The binder lay across a mostly helical face of the HTH AraC/XylS-type domain-containing protein from Comamonas thiooxydans, where aromatic and aliphatic side chains sit among charged and polar ones. It was a minibinder of 63 residues, and it met this surface with its first two helices and its N-terminal loop.

Target sequence: MLDRLVLQSASVREQQALARPLGGLAAQVRRRVLEYIDAHLARSEALTLSQLAQVANLSEFHFARMFRQSMGCTPHGWIALKRLARARDLLGQPRGAPALEMVAAECGYSSASHLARSFRVEMGVTPTQYARARRNT

Starting binder: DEDRIEYSEEEIRAMVEKLIREGRDEGYSDEEIKEVFAIIYEYLPPDQRRLMKRVLREVLREN

Predicted starting complex, target first:
């Protein structure tokens, strides 16, 4: 246990595995993957497990395992979190929220209905309710 | 509802066999391979998850 914390302070987890010799993503690989996700968030076809594994230069099997170890969640879960964060930003714009279809497209949801369902599950209110609340404050 | 392509049973079987082969080639146990499938299930709608789980059980029992 403590050995892993010490390895993290060693910069990176330089090779050893780091903390997780058992296998988290190396810091440079993790950064590359996360930046790739942010840059392609609206394009689901660019964010398949196969595509992310190619970005990491790993097999799909190894990538799935290492990502979960590094991030504490799956790649799909991370993408959903980032899409939700972008949707909140767009819906809370001071000059008024874009149409829901535009928000969905810019965040990578397949439709306004998909956005609304996912948003409500995570936020407890619909996108429209959220946008109204931000305007009324 | 998510806008995903629905896979045929043949496509699911090919995905399962490929991932099992990759995991075994890397020296992972069948239990560790199943853990990776839990990650993959999150990419699938519920009916596709049930199909993939069934196929996984079939392929592992035949190994």
């Amino acid at each position: 246990m403590l050995d892993r914390l010490v390895l993290q302070s060693a910069s990176v987890r330089e090779q050893q595995a780091l903390a997780r010799p058992l296998g988290g993503l190396a810091a440079q690989v993790r950064r590359r993957v996360l930046e790739y996700i942010d840059a392609h968030l609206a394009r689901s076809e660019a964010l398949t497990l196969s595509q992310l594994a190619q970005v990491a230069n790993l097999s799909e099997f190894h990538f799935a395992r290492m990502f979960r170890q590094s991030m504490g969640c799956t790649p799909h879960g991370w993408i959903a979190l980032k899409r939700l964060a972008r949707a909140r930003d767009l819906l809370g714009q001071p000059r008024g929220a874009p149409a829901l279809e535009m928000v969905a497209a810019e965040c990578g949801y397949s439709s306004a209905s998909h956005l609304a369902r996912s948003f409500r599950v995570e936020m407890g209110v619909t996108p429209t309710q959220y946008a109204r609340a931000r305007r009324n404050t | 509802d998510e806008d995903r392509i629905e896979y045929s049973e043949e496509e699911i079987r090919a995905m399962v066999e490929k991932l099992i082969r990759e995991g075994r080639d890397e020296g992972y146990s069948d239990e560790e391979i199943k853990e990776v499938f839990a990650i993959i299930y999150e990419y699938l709608p519920p009916d596709q998850r049930r199909l993939m789980k069934r196929v996984l059980r079939e392929v592992l029992r035949e190994n």

All structures and binding effects described here were computed, and none was measured in a laboratory. Each trial was made on the best design up to that point, called the parent, and was judged against it.

Trial 1 made the change Y28H in the loop between the binder's first two helices, where Tyr28 rested against the target's Phe61 and Arg65 and hydrogen-bonded to its His62. The predicted effect was positive, and the variant became the parent. His28 kept the contacts with Phe61 and Arg65 but not the hydrogen bond. Elsewhere, the binder's Glu22 settled against Phe61 and its Tyr43 against target Pro75, while its Glu35 lost a salt bridge to Arg65. The smaller ring may have let the binder seat more closely.

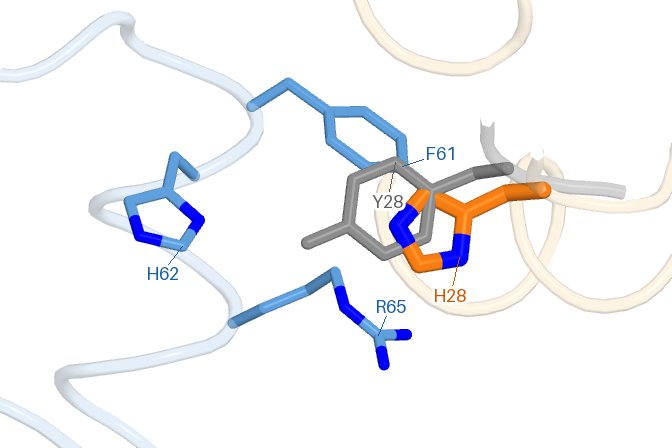
Y28H beside target Phe61, His62 and Arg65, with the old side chain in gray, the new one in orange and the target's residues in blue. The close-ups each come from a single predicted structure, whose polar contacts are dashed; the text goes by what most predictions agree on, which may be fewer bonds.

Trial 2 introduced L19A in helix 1, where the binder's Leu19 lay against the target's Glu60 and Phe61. The modelled interaction got weaker, and the parent was kept. The variant could not be placed on the target reliably, so its contacts are unknown. Alanine probably left a gap where leucine had covered part of the phenyl ring.

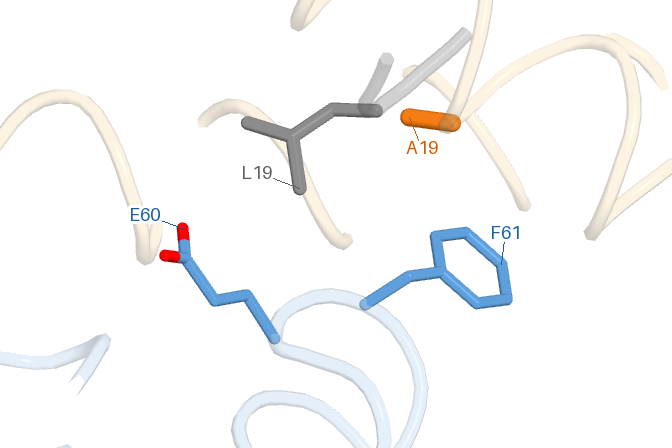
L19A with target Glu60 and Phe61.

Trial 3 combined I33V and V36L in helix 2. The binder's Ile33 touched target Phe61, and its Val36 touched both Phe61 and Arg65. This variant was expected to be a much weaker binder and was dropped. No dependable binding arrangement emerged. One change removed a carbon beside Phe61 and the other added one, but this trial alone could not apportion the loss.

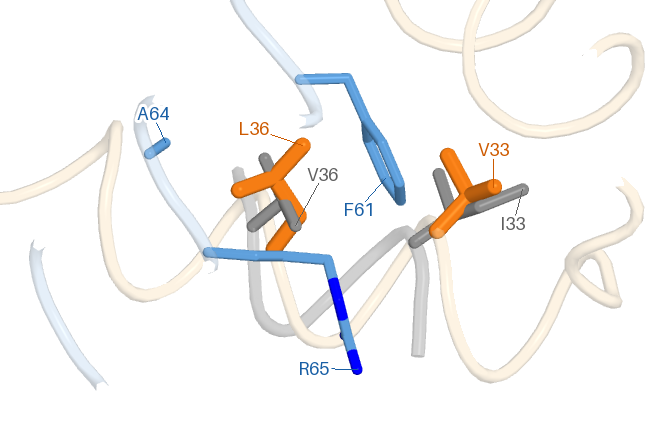
I33V and V36L near target Phe61, Ala64 and Arg65.

Trial 4 tested V36L by itself, replacing the valine that sat against the target's Phe61 and Arg65. It was predicted to impair binding severely, and valine stayed. Again the binder's position was uncertain. Leucine branches farther from the backbone than valine and probably needed more room than the site offered. It was enough to account for the previous result, leaving the effect of I33V unknown.

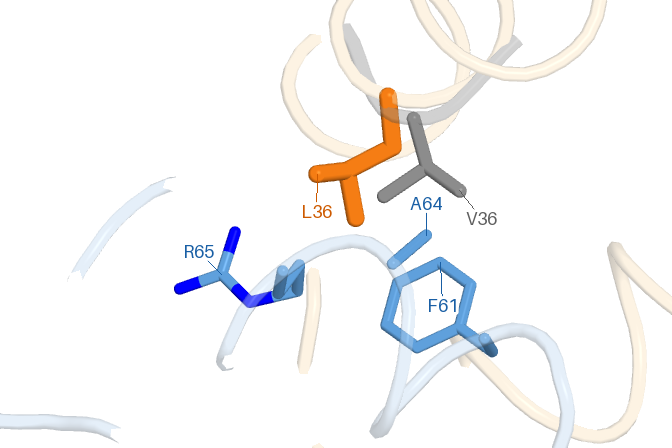
V36L laid onto the parent's pose, with target Phe61, Ala64 and Arg65.

Trial 5 paired E2L in the binder's N-terminal loop with K18N in helix 1. Glu2 lay against target His114, while Lys18, which had formed a salt bridge with target Glu60 in the starting design, only grazed it in this parent. The predicted effect was strongly negative, and neither change was kept. The model gave no trustworthy complex. Each change removed a charge near a potential partner, so lost electrostatic attraction is plausible, but the two could not be separated.

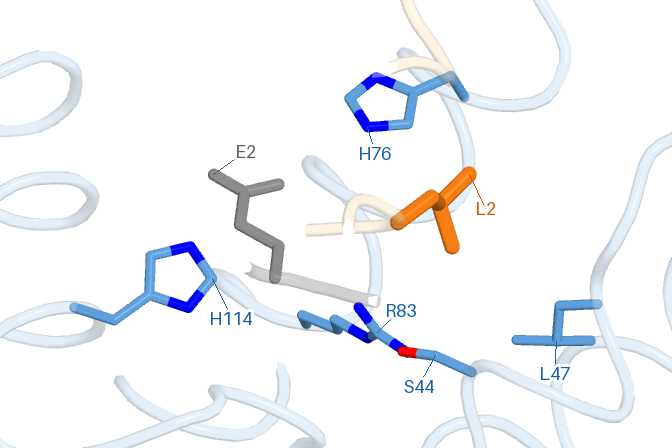
E2L laid onto the parent's pose, with target Ser44, His76, Arg83 and His114 among the surrounding residues.

In trial 6, E26R reversed a charge in helix 1, where the binder's Glu26 made only glancing contact with the target's Ser59, Phe61 and His62. The modelled interaction became far weaker, so the parent stood. The variant had no well-defined position on the target, and such light contacts do not explain so large a loss. A long cation may have been unwelcome on a face that also carries Arg65.

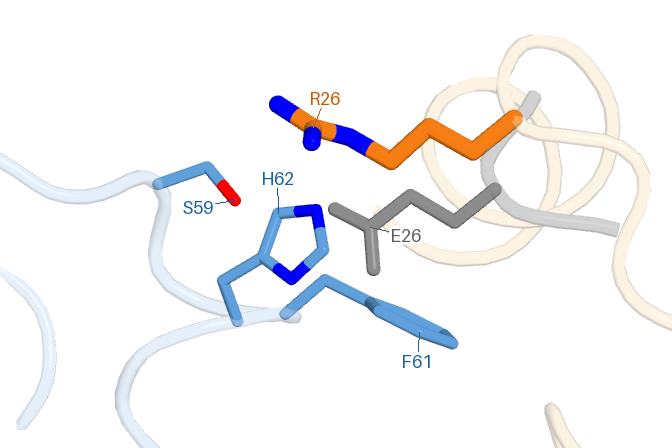
E26R near target Ser59, Phe61 and His62.

Trial 7 made E22Q, also in helix 1. The binder's Glu22 hydrogen-bonded to the backbone of target Phe61 and leaned against that residue. Predicted binding was essentially unchanged, and glutamate was retained. Gln22 made the same contacts, although the binder's Tyr43 slipped away from target Pro75. An amide can accept a backbone hydrogen bond much as a carboxylate does, which suggests that the charge itself mattered little here.

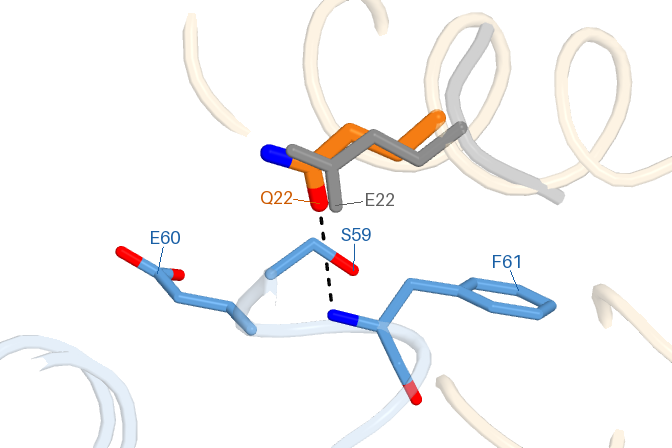
E22Q with target Ser59, Glu60 and Phe61.

Trial 8 combined the reversion H28Y with Y43F in helix 2. The binder's His28 touched target Phe61 and Arg65, and its Tyr43 lay among target Thr48, Leu49, Pro75 and His76. The predicted effect was about neutral, and the parent remained. Both new rings kept the partners of the old ones, and Tyr28 did not recover its hydrogen bond to His62. Since histidine had been favored at position 28, a cost there might have masked a benefit at position 43.

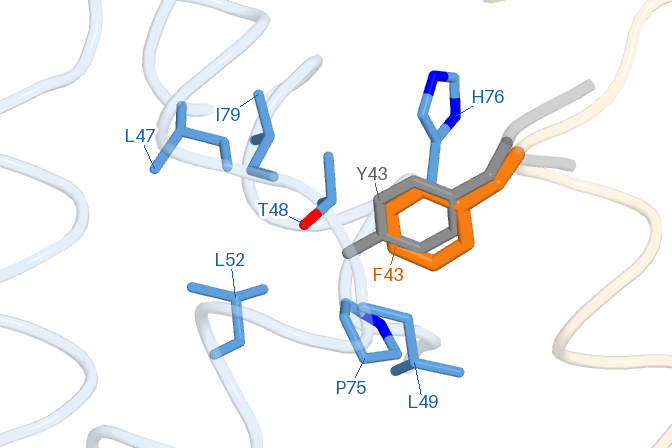
Y43F among target residues including Thr48, Leu49, Pro75 and His76.

Trial 9 put I39H into helix 2, where the binder's Ile39 fitted against the target's Ala64, Arg68 and Thr74. The variant was expected to bind far more weakly and was discarded. Its placement was too uncertain to read contacts from. A flat, polar imidazole was probably a poor substitute for an aliphatic group nestled against the methyl of Ala64.

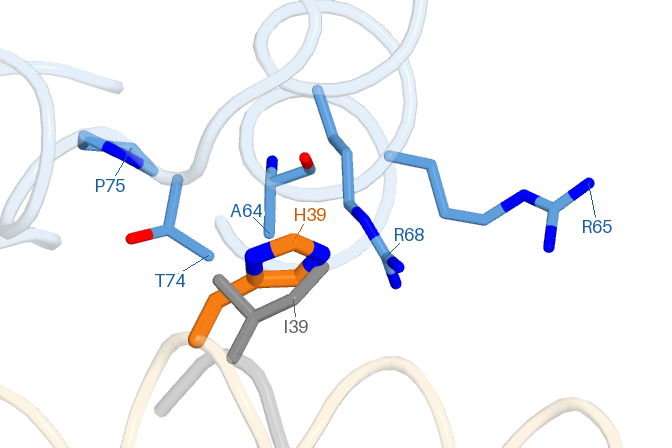
I39H laid onto the parent's pose, with target Ala64, Arg65, Arg68, Thr74 and Pro75.

Trial 10 returned to the binder's Val36, in contact with target Phe61 and Arg65, with V36I. The change was predicted to impair binding and was not adopted. Ile36 still touched both residues, but the binder's Tyr43 lost contact with target Pro75. Isoleucine shares valine's branching next to the backbone, which may explain why it did less harm than leucine, yet its extra carbon may have nudged the helix outward.

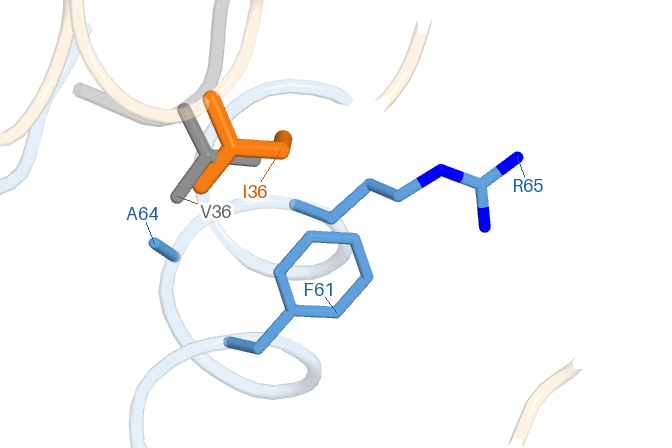
V36I with target Phe61, Ala64 and Arg65.

Trial 11 made E22L, replacing the binder glutamate that lay against target Phe61 and hydrogen-bonded to its backbone. The modelled interaction weakened sharply, and Glu22 stayed. No reliable complex was obtained. Since glutamine had been tolerated and leucine was not, the likely requirement was a polar tip able to satisfy the target's backbone.

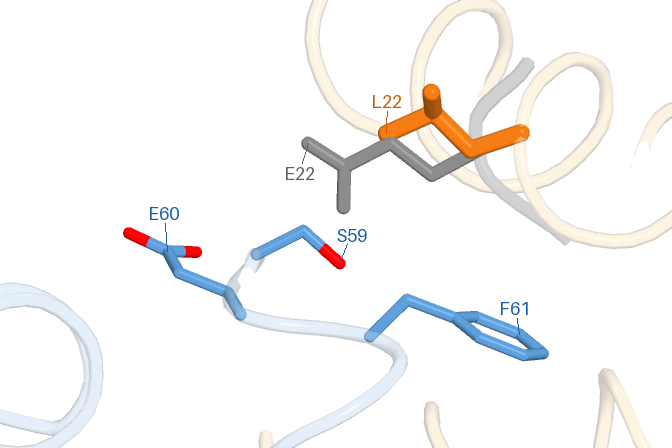
E22L with target Ser59, Glu60 and Phe61.

Trial 12 introduced H28W in the binder loop, where His28 rested against the target's Phe61 and Arg65. The predicted effect was large and negative, leaving the parent in place. The variant found no convincing seat on the target. Tryptophan can stack well with both phenyl and guanidinium groups, but the order of histidine, then tyrosine, then tryptophan suggested that space was limiting here.

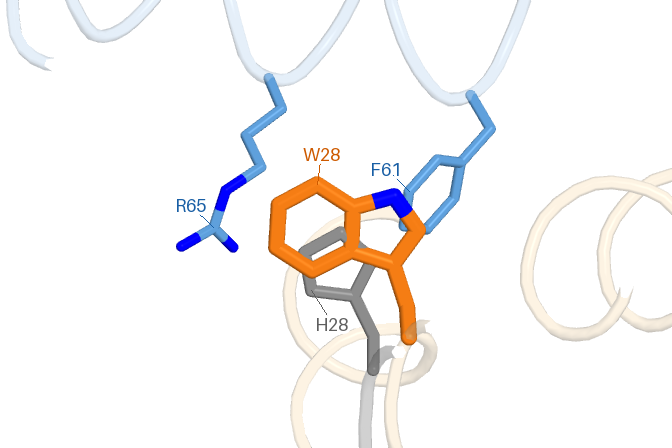
H28W beside target Phe61 and Arg65.

Trial 13 made Y43F alone, removing the hydroxyl from the binder ring that lay among target Thr48, Leu49, Pro75 and His76. This design was expected to be a much stronger binder, and it became the parent. Phe43 kept those neighbors, and the binder's Asp3 gained a backbone hydrogen bond with target Ser44. The largely nonpolar site probably did not repay the cost of taking a hydroxyl out of water. The result also suggested that restoring Tyr28 had cancelled this benefit in trial 8.

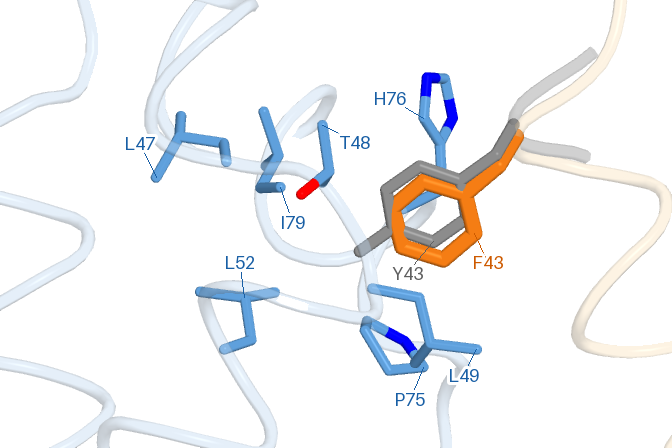
Y43F in the site formed by target residues including Thr48, Leu49, Leu52, Pro75 and His76.

Trial 14 shortened two helix 2 side chains with I39A and E42D. The binder's Ile39 touched target Ala64, Arg68 and Thr74, while its Glu42 hydrogen-bonded to Thr74 and lay against both that residue and target His76. Together the changes were predicted to impair binding greatly, and neither was carried forward. Ala39 reached only Thr74. Asp42 kept the hydrogen bond and the His76 contact, and added a backbone hydrogen bond with His76, but no longer nestled against Thr74. The binder's Asp3 also lost its hold on target Ser44, Arg83 and His114. A cavity at position 39 is a plausible cause, though neither change was isolated.

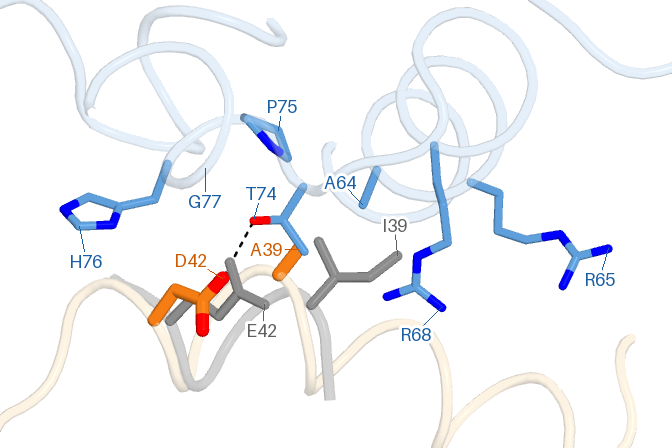
I39A and E42D near target residues including Ala64, Arg68, Thr74 and His76.

Trial 15 made D3N in the binder's N-terminal loop. Asp3 formed a salt bridge with target Arg83, shared a backbone hydrogen bond with target Ser44 and touched target His114. The modelled interaction got weaker, so aspartate was kept. Asn3 merely brushed target Ser110, and the binder's Ile39 lost contact with target Arg68. Asparagine is nearly the same size as aspartate, so the missing charge was the likely reason that the loop let go.

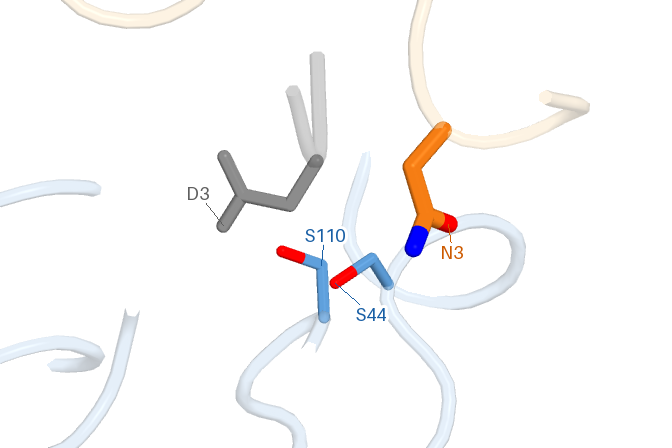
D3N with target Ser44 and Ser110, the old binder laid onto the new pose.

Trial 16 brought together E31A and V36T in helix 2. The binder's Glu31 had no lasting contact with the target, whereas its Val36 sat against target Phe61 and Arg65. The predicted effect was strongly positive, and the variant became the parent. Ala31 made no steady contact either, while Thr36 kept both of valine's partners and added a hydrogen bond to Arg65. The binder's Arg4, Ile39 and Phe43 gained contacts with target His76, Pro75 and Leu52, respectively, and its Glu42 moved off His76. Threonine offers a hydroxyl within roughly valine's volume, an appealing explanation at a site that disfavored larger residues. Still, an indirect contribution from the helix-favoring alanine could not be excluded.

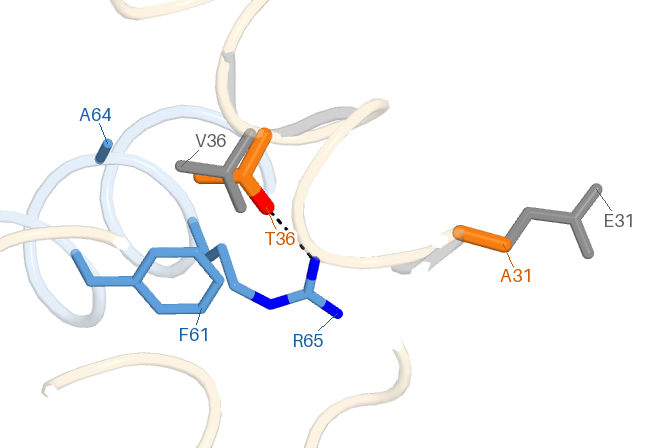
E31A and V36T, with target Phe61, Ala64 and Arg65.

Trial 17 made E6Q in the binder's N-terminal loop, where Glu6 had no persistent partner on the target. The modelled interaction stayed about the same, and the parent was retained. Gln6 found no partner either, as would be expected of a side chain left mostly in solvent.

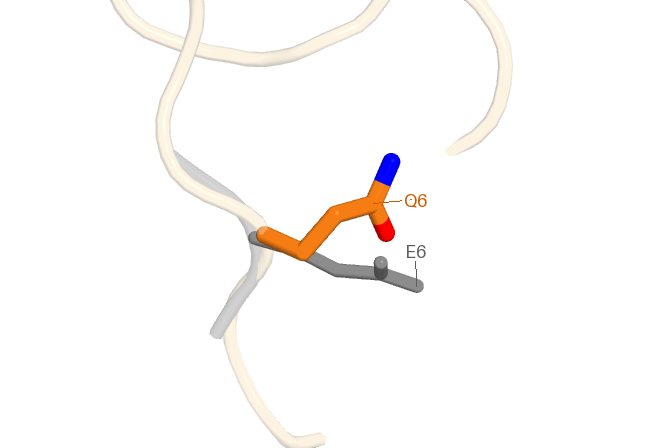
E6Q, with no target residue close enough to be drawn.

Trial 18 tried D3N on the parent that now carried Ala31 and Thr36, in which the binder's Asp3 still engaged target Ser44, Arg83 and His114. The variant was expected to be a weaker binder and was set aside. Asn3 held no steady contact, and the binder's Arg4 left target His76 as its Glu42 returned there. A similar loss in two backgrounds supported the idea that the salt bridge to Arg83 anchored this loop.

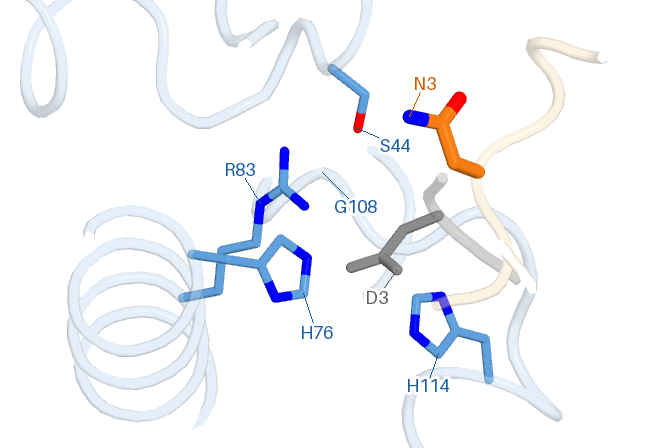
D3N with target Ser44, His76, Arg83, Gly108 and His114.

The best design overall was the one from trial 16, carrying Y28H, E31A, V36T and Y43F. It was expected to be a much stronger binder than the starting design, and its interface was modelled with confidence.

Final binder: DEDRIEYSEEEIRAMVEKLIREGRDEGHSDAEIKETFAIIYEFLPPDQRRLMKRVLREVLREN

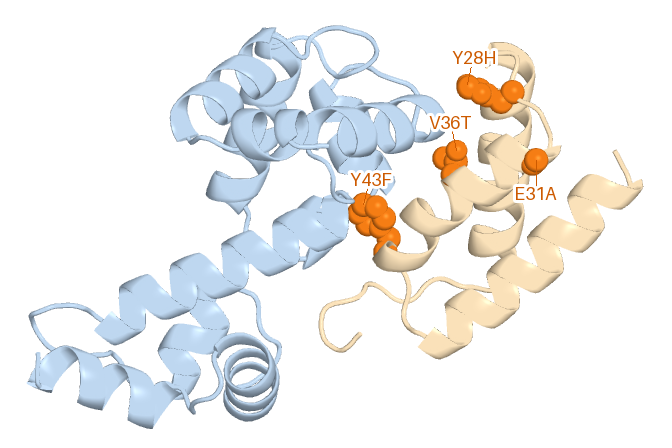
The whole final complex, with the target in pale blue, the binder in pale orange and the side chains that differ from the start as orange spheres.

Taken together, the predictions favored a close fit around the target's Phe61 and Arg65. On the binder, that meant leucine over alanine at position 19, a compact histidine at 28 and a small beta-branched residue at 36, with Ile33 also bordering the phenyl ring. Threonine at 36 appeared in the best design, though it was only tested alongside Ala31. Position 22 needed a hydrogen-bond acceptor for the target's backbone, either glutamate or glutamine, and glutamate at 26 was preferred to arginine.

Farther along helix 2, the models favored aliphatic Ile39 against the target's Ala64, Arg68 and Thr74, and phenylalanine over tyrosine at 43, against the target's Leu49, Leu52, Pro75 and His76. In the N-terminal loop they favored a negative charge at position 3 to meet target Arg83. The choices to avoid, by these predictions, were extra bulk at 28 or 36, a polar ring at 39, a hydroxyl at 43, a purely nonpolar side chain at 22 and loss of the charge at 3.